Student: The target is a PTS EIIA type-2 domain-containing protein from Mammaliicoccus.

Target sequence: MNESLFYEINTTNAMYQDVIEEIGSQLKKNQYIQSESVFIEEVHEREHHGNIEIFPEVILPHIQSENILKTKIFLIKSETNIINWHDQSLKLIILLNLKPQEDQAVLQDIKAFMRNLADEDFVESLI

Starting minibinder sequence: SPVDWPKFYKEMDAVLDKGIERLIERGKAGYINALVVDYYLLAFEVQIGEKSAEDAVAELRKIAQ

Tutor: Every structure and effect on binding here comes from computation, not experiment.

Student: How does Leu41 to Phe, in the binder's second helix, affect affinity? The leucine rests against target Lys111, Met114 and Arg115.

Tutor: No discernible effect is predicted. The ring keeps target Lys111 and Arg115 but loses Met114, and binder Glu45 loses its salt bridge. Another large hydrophobic residue seems tolerable here. The starting design remains the reference, the best so far, on which each mutant is built.

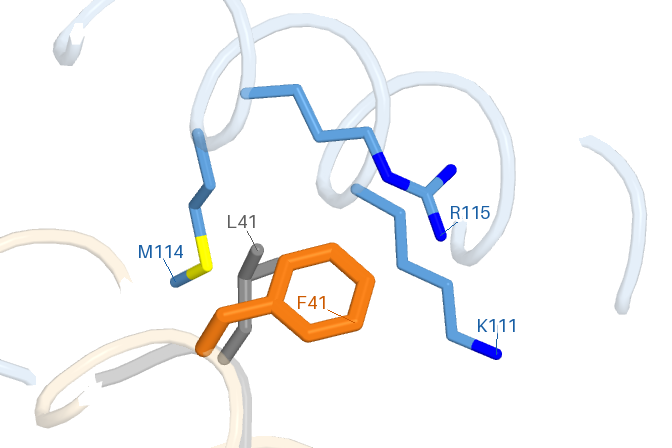
Binder Leu41 to Phe, with the old side chain gray, the new one orange, and target Lys111, Met114 and Arg115 blue. Only one of the repeated predictions is pictured each time, with dashes for its possible hydrogen bonds; some don't hold up in repeat predictions, and the text doesn't count them.

Student: Second-helix Asn33 touches target Phe55 and hydrogen-bonds to the backbone of target Leu117 and Ala118. Would Asn33 to Phe be an upgrade?

Tutor: No, a predicted downgrade. Phenylalanine meets target Phe55 and Glu120 but cannot make those hydrogen bonds, which may be the cost.

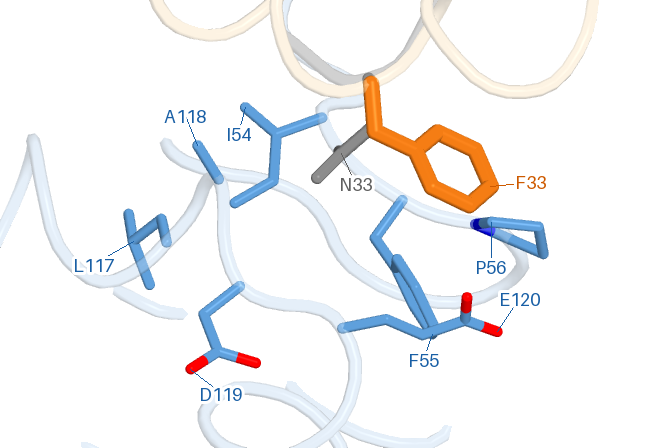
Asn33 to Phe near target Phe55, Leu117, Ala118 and Glu120.

Student: In the binder's first helix, Tyr9 lies against target Arg46 and His49. Does Tyr9 to Thr push affinity up or down?

Tutor: Neither direction, the model suggests. Threonine gives up target Arg46 but still touches His49 and hydrogen-bonds to its backbone, perhaps an even trade. Tyr9 stays.

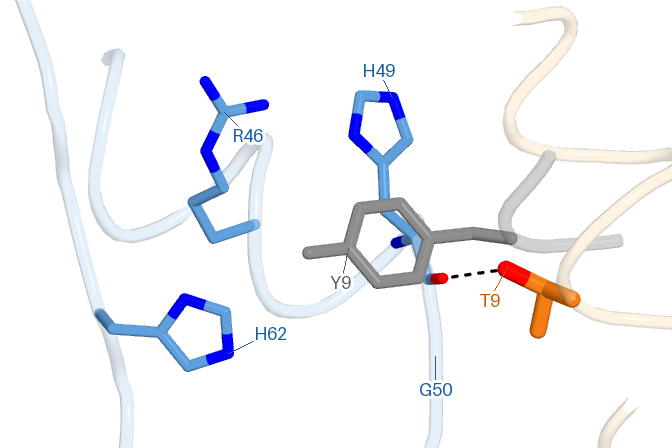
Tyr9 to Thr beside target Arg46 and His49.

Student: Second-helix Glu45 forms a salt bridge with target Lys111. Say whether Glu45 to Gln raises binding.

Tutor: It doesn't; predicted binding is flat. Glutamine makes no lasting target contact, so the bridge appears dispensable, possibly because binder Glu50 also pairs with that lysine. The reference is unchanged.

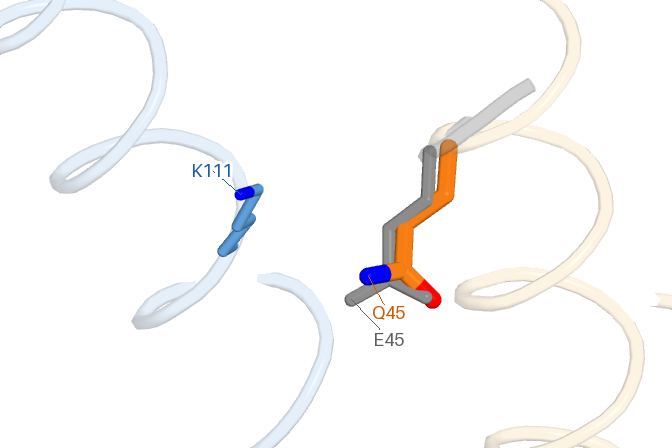
Glu45 to Gln beside target Lys111.

Student: Is binding worse or better with Pro6 to Phe? This first-helix proline touches target His49.

Tutor: Better, by prediction, and this mutant becomes the reference. The ring only grazes target His49, so the contacts don't explain the gain. Removing a proline might steady the helix.

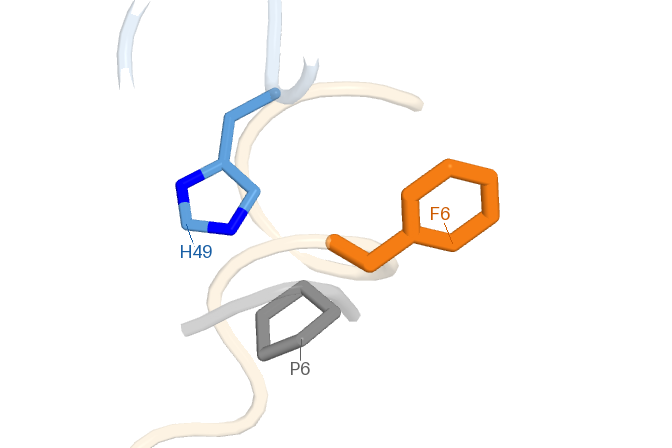
Pro6 to Phe beside target His49.

Student: What happens with Tyr9 to Glu, Asp13 to Glu, Tyr40 to Leu and Phe44 to Met together? Tyr9 contacts target Arg46, His49 and His62, and Asp13 bonds to target Asn51's backbone. In the second helix, Tyr40 bonds to the target backbone from Asn51 to Glu53 and touches Ile54, Leu60 and His62, while Phe44 sits among target residues including Leu96, Leu98, Ile110 and Met114.

Tutor: Predicted binding drops sharply, and the binder cannot be placed reliably. Removing three interface rings plausibly costs much packing, but no single substitution can be blamed.

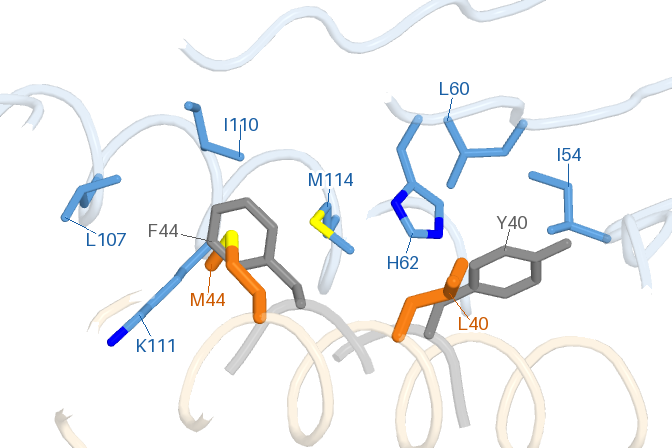
Tyr40 to Leu and Phe44 to Met among target Ile54, Leu60, His62, Ile110 and Met114.

Student: Evaluate Leu41 to Gly, where the leucine again meets target Lys111, Met114 and Arg115.

Tutor: Computed affinity decreases greatly, with no dependable bound arrangement. Glycine removes the side chain and tends to loosen helices. Since phenylalanine is tolerated, this position probably needs bulk, helix support or both.

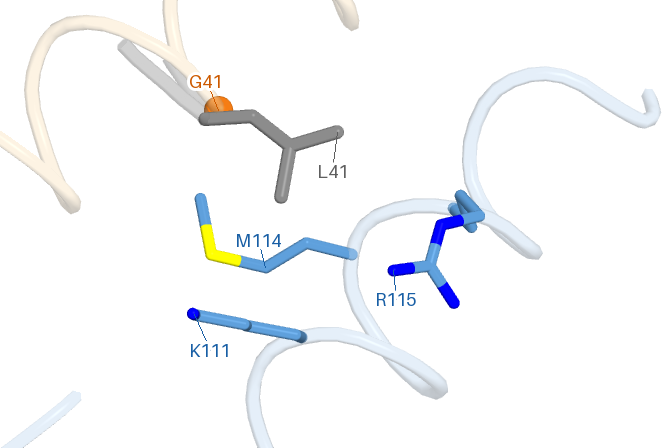
Leu41 to Gly facing target Lys111, Met114 and Arg115.

Student: Second-helix Tyr39 only brushes target Arg46, Gly50 and Asn51. Would Tyr39 to Arg be an upgrade?

Tutor: Yes, a large predicted upgrade, and the new reference. Arginine hydrogen-bonds to target Asn51's backbone. Binder Tyr9 gains packing against target Gly50, and binder Tyr40 against target Glu53 and Met114, though binder Phe44 loses target Leu107. The bond and closer fit may outweigh repulsion from nearby target Arg46.

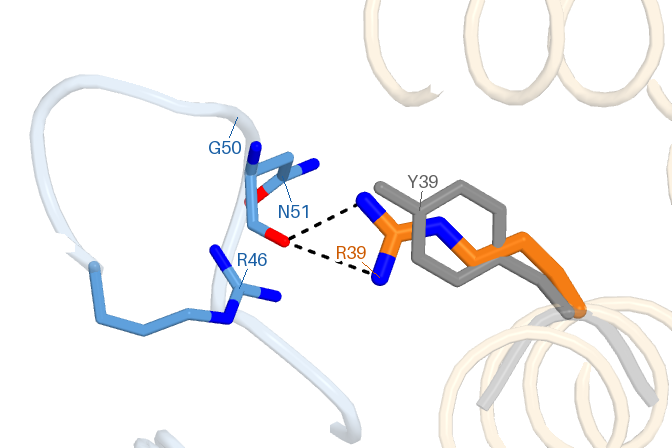
Tyr39 to Arg near target Arg46, Gly50 and Asn51.

Student: Do Ala34 to Lys, Leu41 to Glu, Glu45 to Asp and Ile48 to Tyr push affinity up or down? Along the second helix, Ala34 grazes target Ala118, Leu41 touches target Lys111, Met114 and Arg115, Glu45 pairs with that lysine, and Ile48 meets target Leu107.

Tutor: Far down, in the model. Lys34 still only grazes, Glu41 and Asp45 form salt bridges with target Arg115 and Lys111 respectively, and Tyr48 adds target Gln64, Leu98, Lys99 and Glu102. But position 41 loses its packing with target Lys111 and Met114, and binder Trp5, Tyr9 and Val37 lose contacts too. The additions apparently cannot replace that packing, though no substitution is isolated.

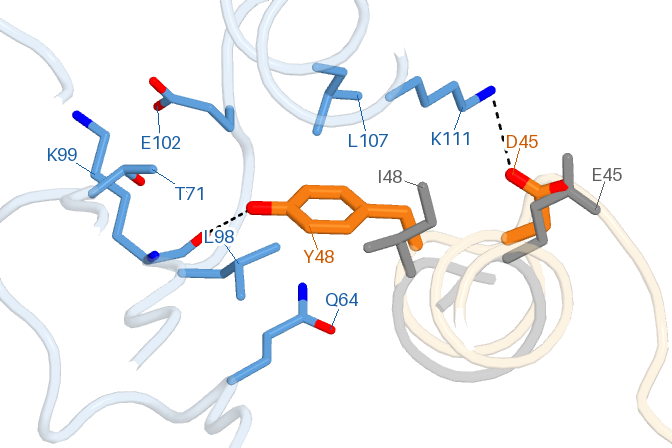
Ile48 to Tyr and Glu45 to Asp near target Gln64, Leu98, Leu107 and Lys111.

Student: Say whether Ala29 to Pro, Ala34 to Lys, Arg39 to Tyr and Tyr40 to Gln raise binding. Second-helix Ala29 has no stable contact, Ala34 grazes target Ala118, Arg39 bonds to target Asn51, and Tyr40 lies along the target's Ile52 to Ile54 loop.

Tutor: They don't; modelled binding is flat, so the reference holds. Pro29 stays clear, Lys34 leans on target Ala118, and Tyr39 touches and bonds to target Asn51. Gln40 hydrogen-bonds to target Arg46, His62 and the Asn51 backbone while touching Ile54 and Leu60. These bonds may compensate for the missing ring in this combination.

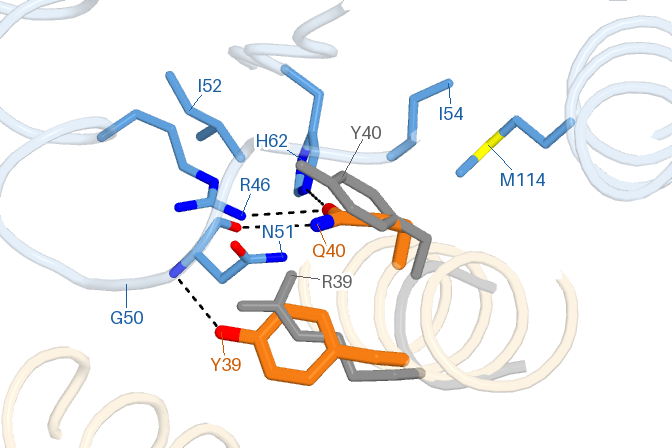
Tyr40 to Gln and Arg39 to Tyr near target Arg46, Asn51, Ile54 and His62.

Student: Is binding worse or better with Ala34 to Val, Val37 to Trp, Tyr40 to Leu and Ile48 to Gln? Ala34 skims target Ala118, Val37 touches target Ile54, Leu117 and Ala118, Tyr40 holds that same loop, and Ile48 meets target Leu107.

Tutor: Much worse, as computed, with no trustworthy placement to inspect. Tryptophan might crowd the valine's site, and leucine offers neither a ring nor side-chain hydrogen bonds, but these effects cannot be separated.

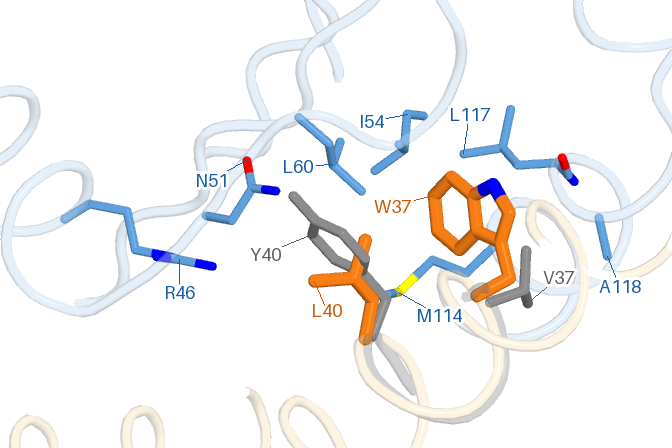
Tyr40 to Leu and Val37 to Trp among target Ile54, Leu60, Leu117 and Ala118.

Student: Binder Asn33 now touches target Phe55 and Ala118 and hydrogen-bonds to Glu120. What happens with Asn33 to Leu?

Tutor: Binding is expected to go down. Leucine contacts target Phe55, Leu117, Ala118 and Glu120, but the hydrogen bond disappears, and binder Tyr9, Val37 and Tyr40 lose some packing. As with phenylalanine, losing the polar interaction may matter.

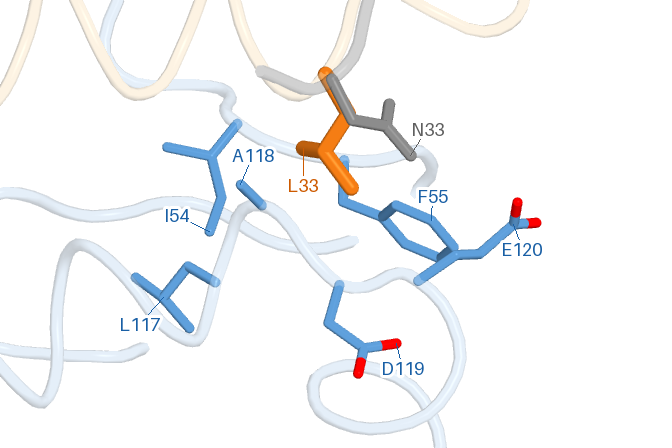
Asn33 to Leu near target Phe55, Leu117, Ala118 and Glu120.

Student: Evaluate Phe44 to Tyr. The ring sits among target Leu96, Leu98, Ile110, Lys111 and Met114.

Tutor: Predicted affinity decreases. Tyrosine reaches target His62 and bonds to the backbone of target Leu107, but loses Leu98. Burying a hydroxyl in this largely hydrophobic pocket probably costs more than the bond returns.

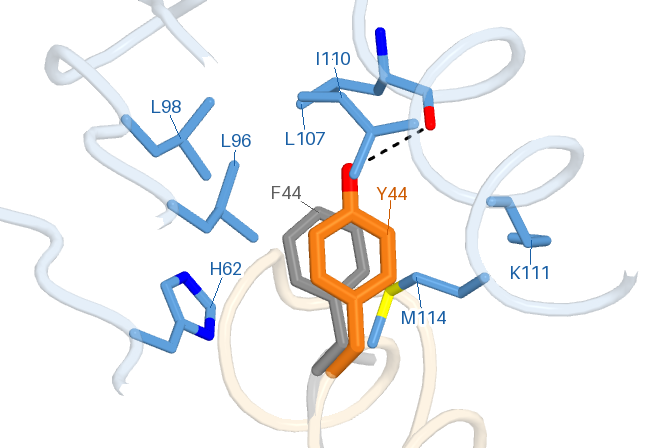
Phe44 to Tyr among target His62, Leu96, Leu98, Leu107 and Met114.

Student: Suppose we take Val37 to Leu, Leu41 to Lys, Gln47 to His and Ile48 to Trp. Val37 touches target Ile54, Leu117 and Ala118, Leu41 covers target Met114, Gln47 bonds to target His62 and touches Gln64, and Ile48 meets target Leu107. An upgrade?

Tutor: No, a large predicted downgrade, and the binder's position becomes uncertain. Lys41 could be repelled by target Lys111 and Arg115, and the larger residues could clash, but the cause is unresolved.

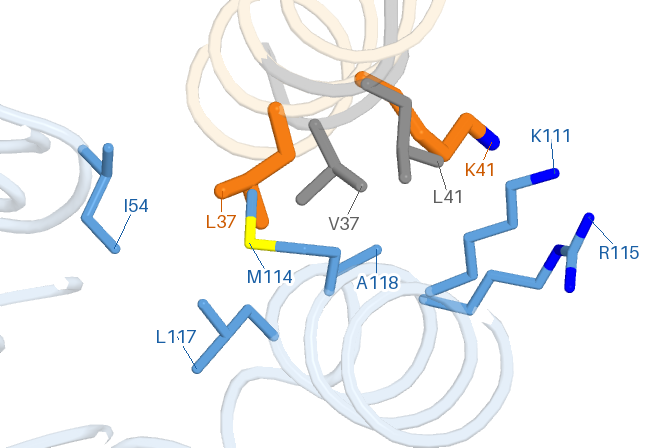
Val37 to Leu and Leu41 to Lys near target Ile54, Lys111, Met114 and Arg115.

Student: Do Asp17 to Pro, Asn33 to Leu, Arg39 to Tyr and Tyr40 to Phe push affinity up or down? First-helix Asp17 has no persistent contact. Asn33 bonds to target Glu120, Arg39 to target Asn51's backbone, and Tyr40 to the backbone of target Ile52 and Glu53.

Tutor: Up, by prediction, so all four enter the reference. Pro17 stays off the target, Leu33 touches target Phe55, Leu117, Ala118 and Glu120, and Tyr39 touches and bonds to target Asn51. Phe40 loses the hydroxyl's bonds but still contacts target Ile52, Glu53, Ile54, Leu60 and His62. Binder Glu45 loses its salt bridge. Since Leu33 alone is unfavorable, the gain seems to depend on the other substitutions or the combination; the contacts don't settle it.

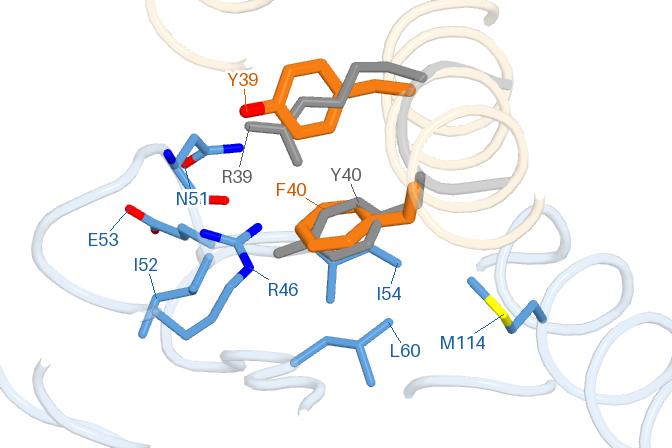
Tyr40 to Phe and Arg39 to Tyr near target Asn51, Ile52, Glu53, Ile54 and Leu60.

Student: Say whether Phe40 to Trp raises binding, given that ring's contacts with the target loop, Leu60 and His62.

Tutor: It doesn't; it greatly lowers predicted binding. Tryptophan adds target Arg46 and Asn51 but loses Glu53, while binder Val37 and Tyr39 lose packing against target Ile54 and Asn51 respectively. The larger ring may displace its neighbors.

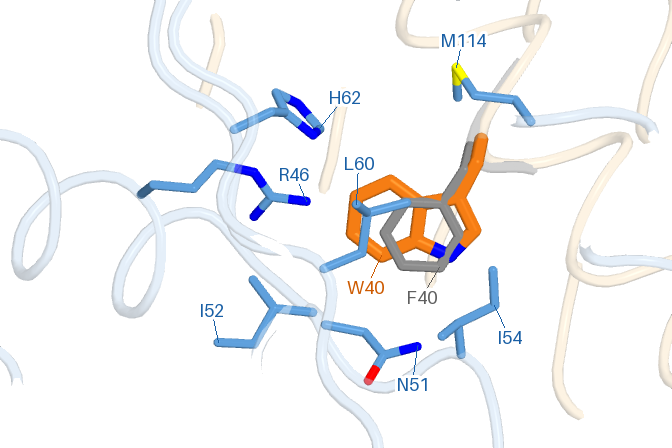
Phe40 to Trp among target Arg46, Asn51, Ile54, Leu60 and His62.

Student: Is binding worse or better with Phe6 to Val, Tyr9 to Trp, Ala43 to Thr and Glu45 to His? Phe6 touches target His49, and Tyr9 touches target Arg46, His49 and Gly50 and bonds to His62. Second-helix Ala43 and Glu45 just skim target His62 and Lys111 respectively.

Tutor: Worse, in the model. Thr43 bonds to target His62 and His45 touches target Lys111. Trp9 keeps the tyrosine's packing without its hydrogen bond, and binder positions 5 and 6 both lose target His49. A looser first helix may outweigh the gains, though the substitutions are not separated.

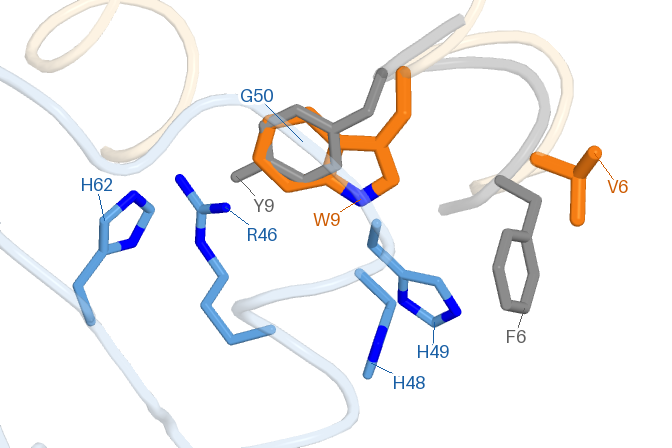
Tyr9 to Trp and Phe6 to Val near target Arg46, His49, Gly50 and His62.

Student: Which design is best overall?

Tutor: The one carrying Pro6 to Phe, Asp17 to Pro, Asn33 to Leu and Tyr40 to Phe, with position 39 back to tyrosine. It is predicted to bind far better than the start, with a confidently modelled interface.

Final sequence: SPVDWFKFYKEMDAVLPKGIERLIERGKAGYILALVVDYFLLAFEVQIGEKSAEDAVAELRKIAQ

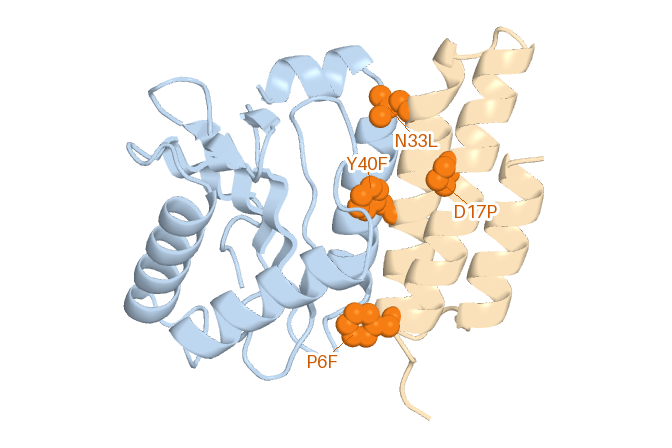
The final complex, with the target pale blue, the binder pale orange, and side chains that differ from the start as orange spheres.

Student: What does this target want from a binder?

Tutor: The predictions favor a closely fitting hydrophobic face on the second helix: Phe40 against target Ile54, Leu60 and His62, Phe44 in the target pocket around Leu96 and Leu98, and leucine at 41 over target Met114, with phenylalanine tolerated. Binder Val37 and Ile48 flank these, though neither is changed alone. Tyrosine also serves at 40, as does glutamine in one combination.

Around that core, they favor Phe6 near target His49, and a residue at 39 that bonds to target Asn51's backbone. Binder Tyr9 and Gln47 bond to target His62, although threonine is tolerated at 9 in the starting design. At 33, asparagine beats both hydrophobic single substitutions, and leucine succeeds only in combination. Binder Glu45's salt bridge appears optional.

The predictions argue against tryptophan at 40, glycine at 41 and tyrosine at 44. Leucine at 40 and charged residues at 41 are also suspect, but appear only alongside other substitutions.